Mutating a minibinder against a Hymenobacter DUF7668 protein

The target was a DUF7668 domain-containing protein from Hymenobacter, possibly just one domain of it. The site addressed by the 66-residue minibinder covered several strands with their neighboring loops and helices, and mixed acidic side chains with hydrophobic ones. All structures and binding outcomes here are predictions, with no experiments behind them.

Target sequence: MAAGLFLGYLAIMNQHLSALMTQVVIDLVNGNYQKLVDESQEERQKPEWLEEAVRQYPGKLTQPPAEAFDGMDVYEIDGTHQVLAEFDLWVNNEPSDLTVKVLVYQPYENMRYTVWDLLVM

Starting binder: QEKVWLRAIPDAETGLYTVYAYPIDDDNGRGEPLFSFIATAEEHRVLRAIHKELRPEWYNLRRISN

Predicted complex (target, then binder):
């Protein structure tokens, strides 16, 4: 029973996180940098910094296929109620090394987040 | 031993990466880098893979999916 409840919790969490990251990526692809900053819960990024990060990267940012989000990296941050989700953006319809990092707050269904970083590591 | 974090910028013409090292306390990279160097795409790929392997331990992160 406990293992079944834990697996159900993870599946629901992953559904929310994938939906959230999909929307963030849509906004990056469409250049909606001010929206992303306005929705962020913490002052971390500025619209011009997100725009510059995208502009500096060679090629055109493109929408990934839906299945790409199944492979995003998700980390719990010890001692917090927060999760860090990391997704490698797609450029010219291929995966790239340009990574968006999104900090996500519990409860996950509220879709509260902060765009934390957008960079090549 | 001083810990740094790395940020890279690819050059479309050459395919090389300019890698900037920042003090660990400048985690947004808006200050002055401590140093920089040029890496090939292959060198950068290796550095990135090593960094991704080490980050969870350095930042108290626990992976819960891929």
């Amino acid at each position: 029973m406990a293992a079944g409840l834990f697996l159900g919790y993870l599946a629901i969490m992953n559904q929310h996180l994938s939906a959230l990251m999909t929307q963030v990526v849509i906004d990056l692809v469409n250049g909606n940098y001010q929206k992303l900053v306005d929705e962020s819960q913490e002052e971390r990024q500025k619209p011009e910094w997100l725009e510059e990060a995208v502009r500096q990267y060679p090629g055109k940012l493109t929408q990934p296929p839906a299945e790409a989000f199944d492979g995003m990296d998700v980390y719990e941050i010890d001692g917090t109620h927060q999760v860090l989700a990391e997704f490698d953006l797609w450029v010219n319809n291929e995966p790239s090394d340009l990574t968006v990092k999104v900090l996500v707050y519990q409860p996950y269904e509220n879709m509260r987040y902060t765009v934390w970083d957008l960079l090549v590591m | 031993q001083e810990k740094v974090w790395l940020r890279a910028i690819p050059d479309a013409e050459t395919g090389l990466y300019t890698v900037y090292a920042y003090p660990i306390d400048d985690d947004n990279g808006r200050g002055e880098p401590l140093f920089s160097f040029i890496a090939t795409a292959e060198e950068h790929r290796v550095l990135r893979a090593i960094h991704k392997e080490l980050r969870p331990e350095w930042y108290n992160l626990r992976r819960i999916s891929n």

Each candidate was made from the best design so far, which I call the baseline. Mutations are always in the binder.

The first candidate, Arg48→Lys + Arg62→Thr, was computed as negative for binding against the starting baseline. Arg48, on the binder's helix, had formed a salt bridge with target Asp88, hydrogen-bonded to Thr99 and rested against Asp97 and Met121. Arg62, on the fourth strand, had held target Glu76 through both backbone and side chain. The candidate could not be placed reliably. Lysine lacks arginine's broad hydrogen-bonding group and threonine cannot make a salt bridge, so either could have been responsible.

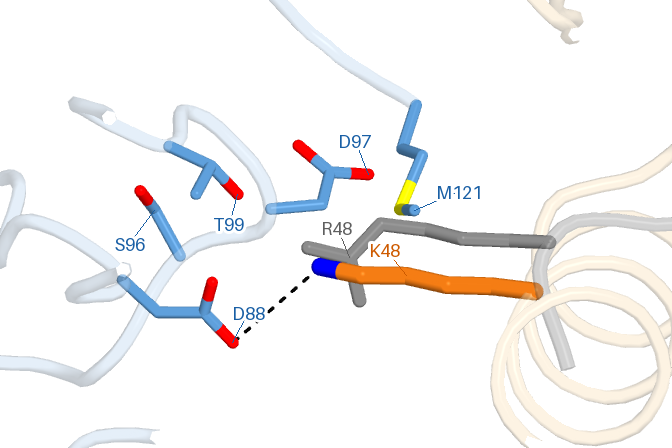
Arg48→Lys near target Asp88, Asp97, Thr99 and Met121, with the old side chain gray, the new one orange and target residues blue. In every panel, a dashed line is a polar contact in that particular model; a bond that most other predictions lack is treated as absent in the text.

Tyr17→Glu was predicted to be strongly unfavorable for binding. This second-strand tyrosine had lain against target Asp97 and hydrogen-bonded to it. No dependable complex emerged with glutamate, which presumably put a negative charge beside another while also removing the ring.

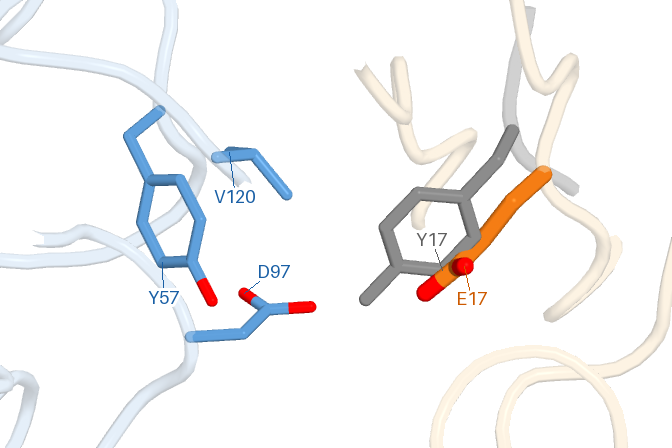
Tyr17→Glu with target Tyr57, Asp97 and Val120.

The modelled consequence of Leu16→Asn + Asn66→Gln was preserved binding. Neither Leu16 on the second strand nor the terminal Asn66 had a consistent target partner. Asn16 found none either, and Gln66 only brushed target Asn14, Asp70 and Met72. Both positions looked peripheral, and the mutations were not kept.

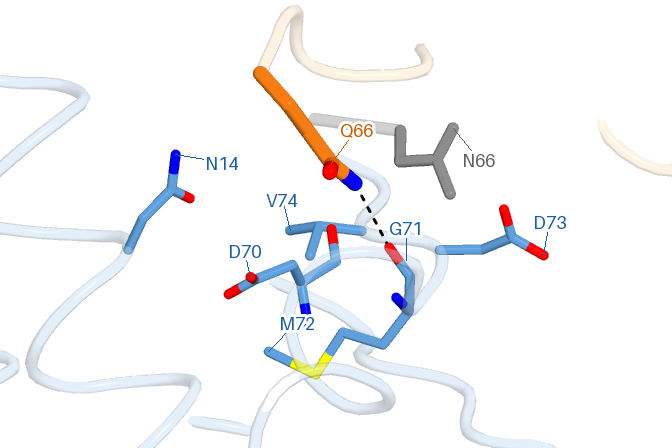
Asn66→Gln near target Asn14, Asp70 and Met72, with the old binder overlaid on the new pose.

Judged against the baseline, Ala8→Arg + Ser65→Tyr gave greatly diminished predicted binding. Ala8, on the first strand, had sat against target Val120 with their backbones hydrogen-bonded, while Ser65 in the binder's tail had touched target Val74. The new contacts were uncertain. Two small side chains became large at close contacts, so crowding is plausible, though it cannot be assigned to either one.

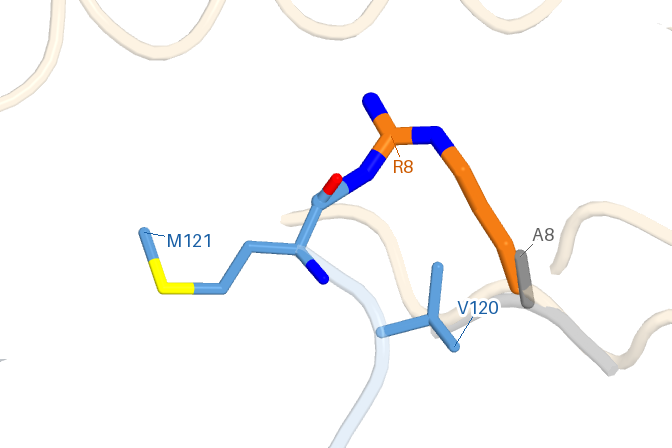
Ala8→Arg beside target Val120 and Met121.

Arg7→Asp + Lys52→Val + Ile64→Leu likely disfavored complex formation, by a large computed margin. First-strand Arg7 had only skimmed the target, but helical Lys52 had paired with target Asp73 and touched Met121. Ile64 in the tail had nestled among target Met13, Val74 and Glu76, with a backbone hydrogen bond to Val74. Without a trustworthy model of the candidate, I can only suspect the loss of positive charge facing an acidic surface, or leucine's different branching.

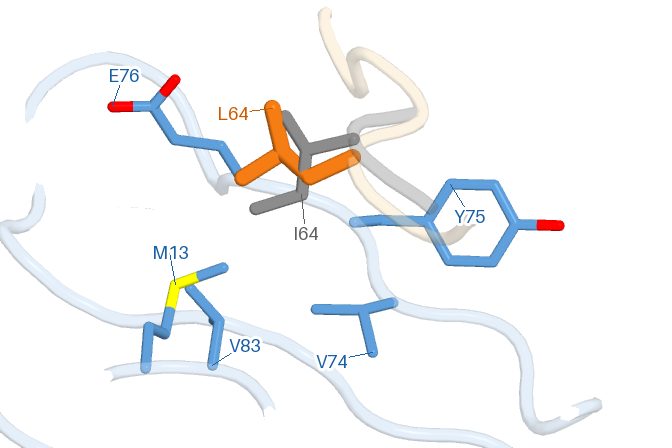
Ile64→Leu among target Met13, Val74, Tyr75 and Glu76.

Computed against the baseline, Pro10→Asp was strongly negative for binding. The first-strand proline had rested on target Tyr57 and Pro58, and the mutant had no well-defined placement. Aspartate is probably a poor match for those two rings, and it also gives up proline's restraint on the backbone.

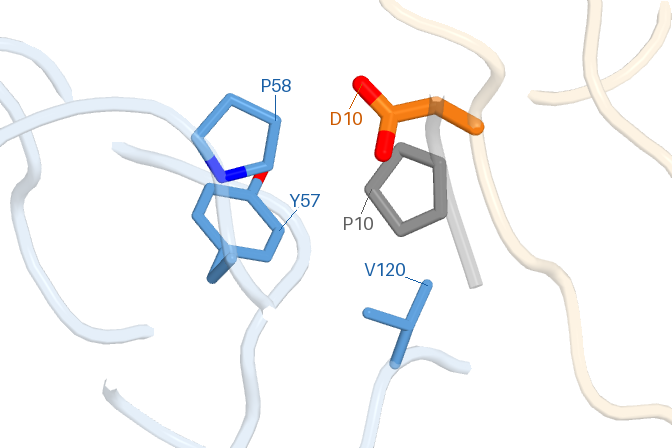
Pro10→Asp with target Tyr57, Pro58 and Val120.

Ile9→Asp + Arg48→Gln was unfavorable for predicted binding. Ile9 on the first strand had made only glancing contact with target Gln56, whereas Arg48 had engaged target Asp88, Asp97, Thr99 and Met121. The bound arrangement was unresolved. Neutral glutamine cannot replace the salt bridge, which may explain the drop, although the added aspartate could also have contributed.

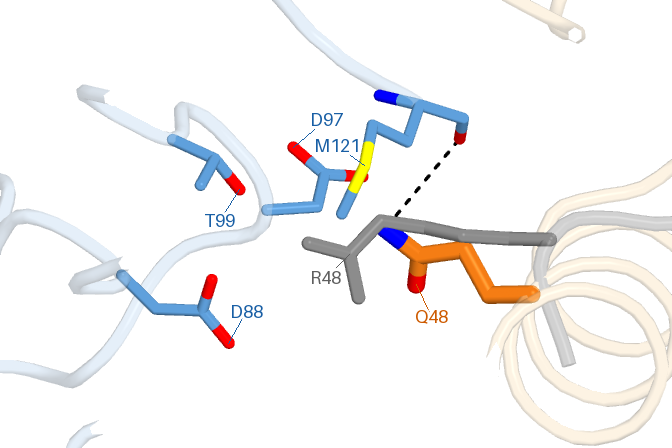
Arg48→Gln facing target Asp88, Asp97, Thr99 and Met121.

The predicted consequence of Arg48→Gln + Lys52→Gly was severely weakened binding. This removed the helix's charged partners for target Asp88 and Asp73, both of which had also leaned on target Met121, and no convincing complex resulted. The fall was larger than in the previous candidate, which shared Gln48. That suggests a cost from losing Lys52, from putting flexible glycine in a helix, or both.

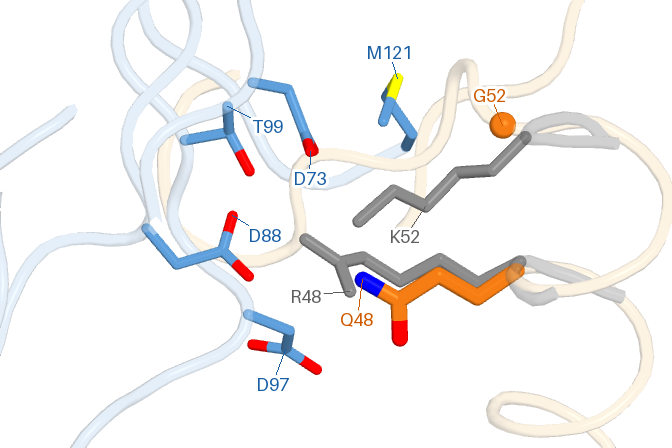
Arg48→Gln + Lys52→Gly overlaid on the earlier design's pose, near target Asp73, Asp88 and Met121.

Relative to the baseline, Arg30→Lys conferred essentially no change in modelled binding. The loop arginine had lain against target Trp49, which lysine only just reached. That contact apparently mattered little, at least with the charge retained, and the starting design remained the baseline.

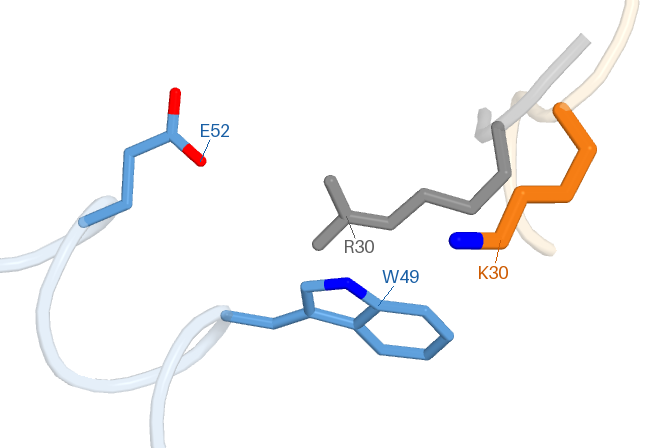
Arg30→Lys near target Trp49 and Glu52.

Trp5→Phe likely favored complex formation, with a large predicted gain. Tryptophan on the first strand had scarcely met target Leu119, while phenylalanine settled against it. Elsewhere, binder Arg55 gained contact with target Met121. The smaller, wholly nonpolar ring may have let the surfaces seat more closely. This candidate became the baseline.

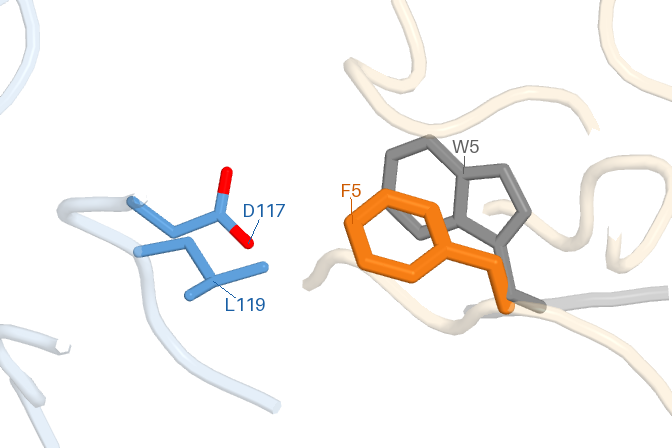
Trp5→Phe beside target Asp117 and Leu119.

Against that new baseline, Tyr17→Phe was computed as strongly negative for binding. Tyrosine had hydrogen-bonded to target Asp97 and pressed against both Asp97 and Val120. Phenylalanine lost the bond and only grazed those residues, and a new salt bridge from binder Arg30 to target Glu52 did not compensate. Together with the glutamate result, this suggests the position needed a hydrogen-bond donor held out on a ring.

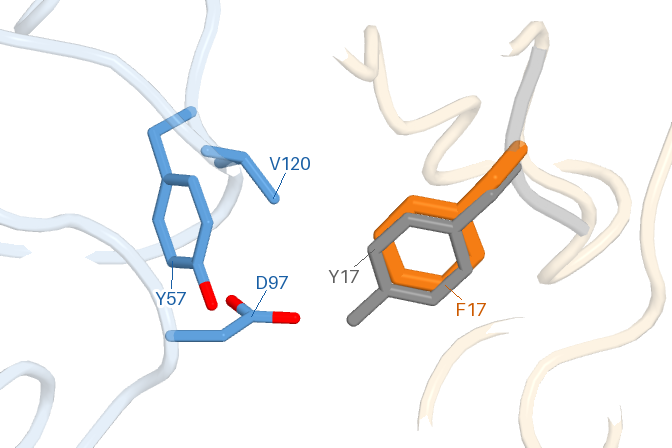
Tyr17→Phe with target Tyr57, Asp97 and Val120.

Phe5→Trp + Ile9→Glu + Asn60→Gly was highly unfavorable for modelled binding. Restoring tryptophan loosened the contact with target Leu119, and Glu9 lost isoleucine's light touch on target Gln56. Gly60, in the loop before the fourth strand, kept the backbone hydrogen bond to target Asp78 but lost asparagine's packing there. Since position 5 had already shown a large effect alone, its reversal is the leading suspect.

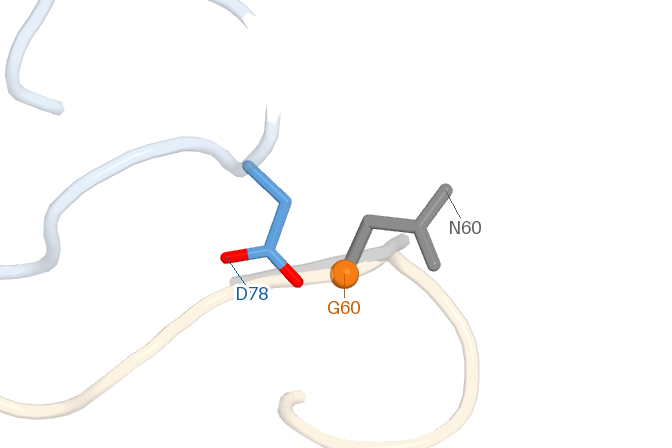
Asn60→Gly next to target Asp78.

The computed consequence of Ile9→Phe + Arg55→Tyr was strengthened binding. Phe9 met target Gln56 as lightly as isoleucine had. On the helix, Arg55 had formed a salt bridge with target Glu86 but also sat near the positive target Lys101. Tyrosine hydrogen-bonded to Glu86 and kept the Met121 contact without that like-charge pairing. Binder His51 also gained contact with target Met121, while binder Tyr17 lost its packing against target Val120. Relief of repulsion is a reasonable explanation, though neither mutation was tested alone. Both were carried forward.

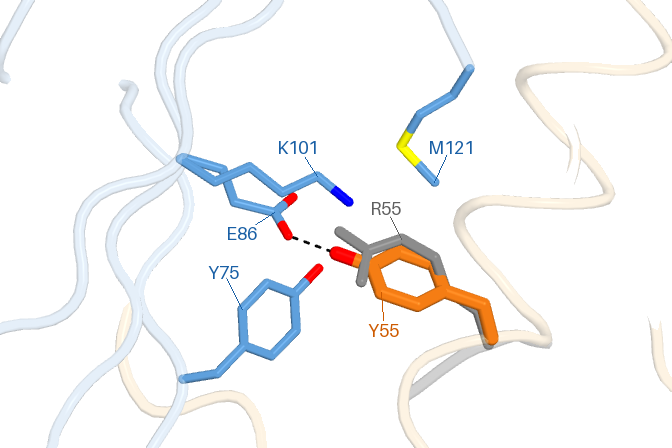
Arg55→Tyr among target Tyr75, Glu86, Lys101 and Met121.

Judged against this baseline, Arg63→Ala + Ile64→Arg conferred sharply diminished binding in the prediction. Fourth-strand Arg63 had paired with target Asp73 and both touched and hydrogen-bonded to Tyr75, while Ile64 had supplied packing around target Met13 and the backbone bond to Val74. Neither replacement held a lasting contact. The binder shifted, losing its hydrogen bonds from Tyr55 to target Glu86 and from Asn60 to target Asp78, along with Lys52's contact with target Met121, although its Arg30 picked up target Glu52. This stretch seems to have helped position the whole binder.

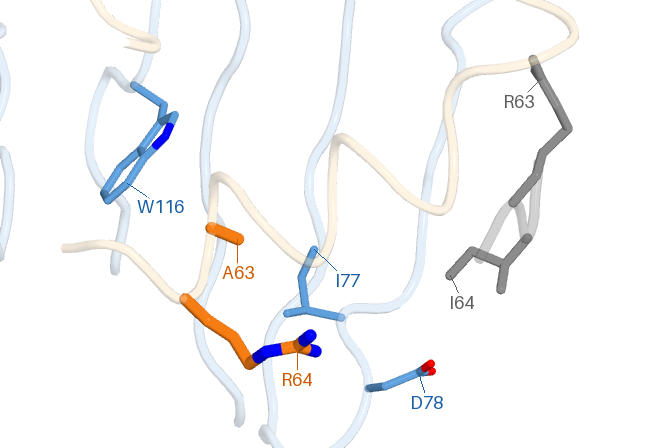
Arg63→Ala + Ile64→Arg with target Ile77, Asp78 and Trp116, the old binder overlaid on the new pose.

Phe9→Ile + Asn28→Gln + Asn60→Gly likely favored complex formation, according to the models. The restored Ile9 now sat firmly against target Gln56. Loop residue Gln28 kept asparagine's contact with target Arg44 and added a hydrogen bond to its backbone, perhaps through its extra reach. Gly60 preserved the backbone bond to target Asp78. Elsewhere in the binder, Arg7 gained a salt bridge with target Asp117, Tyr17 regained target Val120, and Tyr55 hydrogen-bonded to target Lys101. The credit cannot be divided among the three mutations, and all entered the baseline.

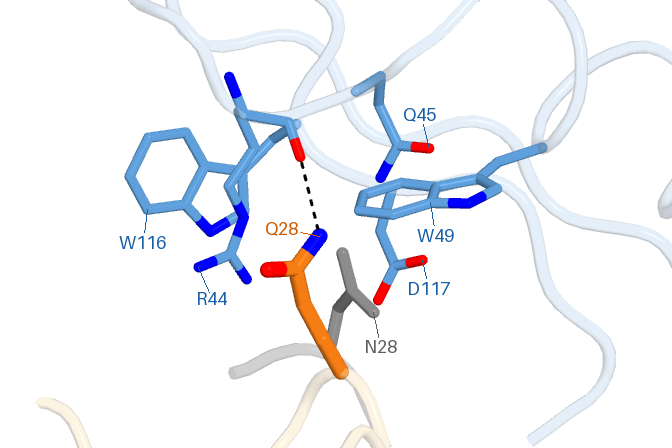
Asn28→Gln near target Arg44, Gln45 and Trp49.

Computed against the updated baseline, Ile9→Arg was flat for binding. Arginine maintained the contact with target Gln56 and added a salt bridge to target Glu52. The cost of ordering and desolvating a long charged side chain may have cancelled the benefit. Isoleucine stayed.

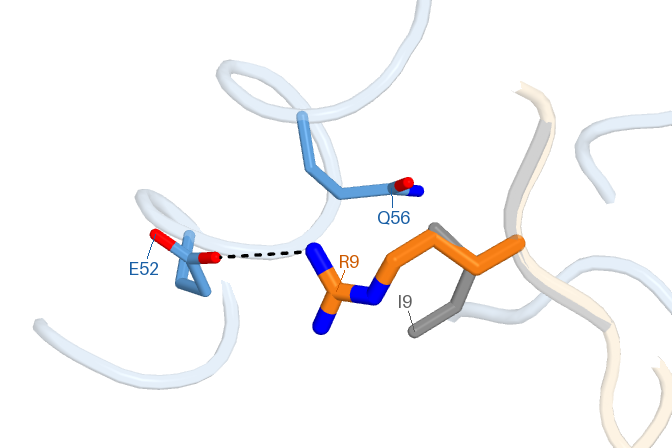
Ile9→Arg beside target Glu52 and Gln56.

Arg7→His + Tyr55→His was predicted to be very unfavorable for binding. Arg7 had paired with target Asp117 and lain along Leu119, whereas His7 only brushed Leu119 and Val120. His55 lost tyrosine's hydrogen bonds to target Glu86 and Lys101 and its contact with Met121, retaining just a faint touch on Lys101. Binder Phe5 and Arg48 also came away from target Met121. Histidine was probably too short to reproduce these interactions, though the share of each mutation is unknown.

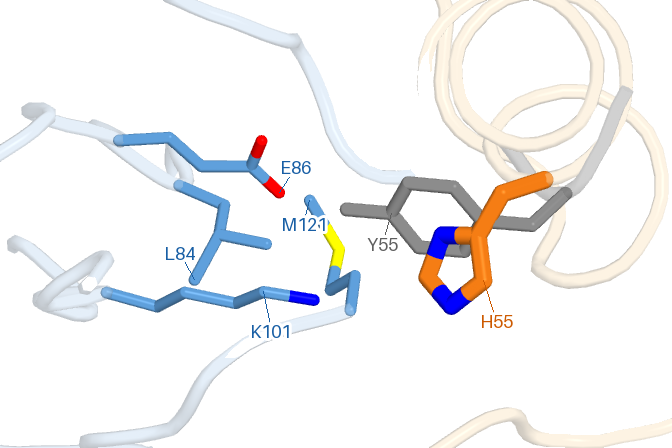
Tyr55→His among target Leu84, Glu86, Lys101 and Met121.

The expected consequence of Arg62→His + Ser65→Val was preserved binding. His62 kept the backbone bond to target Glu76. Arginine's salt bridge, which in this baseline went to target Asp78, gave way to a hydrogen bond and packing with the same residue. Val65 lost serine's contact with target Val74. The changes were apparently minor or offsetting, and neither was kept.

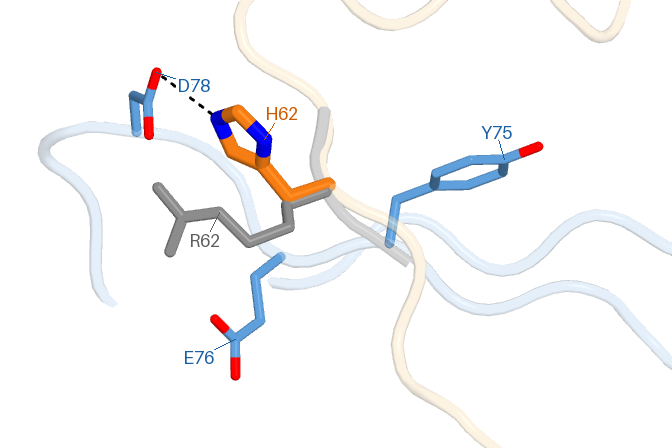
Arg62→His with target Tyr75, Glu76 and Asp78.

The best design overall carried Trp5→Phe + Asn28→Gln + Arg55→Tyr + Asn60→Gly, with position 9 back at its original isoleucine. Its predicted binding was far better than the starting design's, and its interface was modelled with confidence.

Final binder: QEKVFLRAIPDAETGLYTVYAYPIDDDQGRGEPLFSFIATAEEHRVLRAIHKELYPEWYGLRRISN

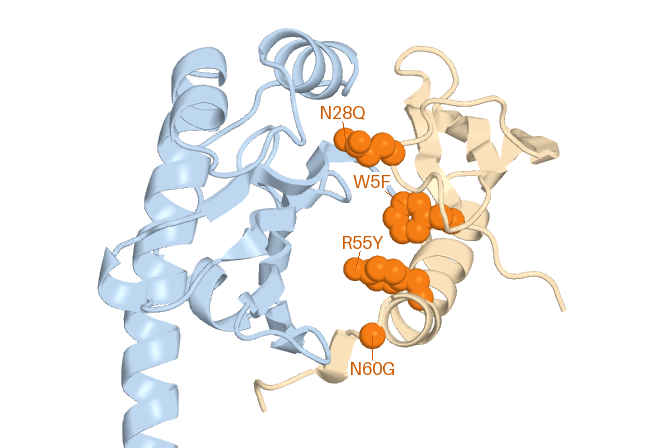
The final complex, with the target pale blue, the binder pale orange and side chains that differ from the start as orange spheres.

For this target, the predictions favored a binder that made backbone hydrogen bonds in two places: from Ala8 to target Val120, and from positions 60, 62 and 64 to target Asp78, Glu76 and Val74. Around these they favored well-fitted nonpolar side chains, with Phe5 on target Leu119 and Met121, Pro10 on target Tyr57 and Pro58, and Ile64 by target Met13. They preferred tyrosine at 17, where its hydroxyl met target Asp97, and at 55, where it could bond to both target Glu86 and Lys101. Positive Arg7, Arg48, Lys52 and Arg63 complemented target Asp117, Asp88 and Asp73, and Gln28 reached the backbone of target Arg44. The evidence was cleanest for binder positions 5, 10 and 17, which were mutated alone.

The predictions argued against tryptophan at binder position 5, acidic residues at 10 or 17, and removing the Tyr17 hydroxyl. With less certainty, because the mutations came in groups, they also argued against bulk at 8, histidine at 7 or 55, charge at 64, and stripping the basic residues that faced the target's aspartates. Binder positions 16, 30 and 66 tolerated the substitutions tried, and an extra salt bridge from position 9 brought no predicted gain.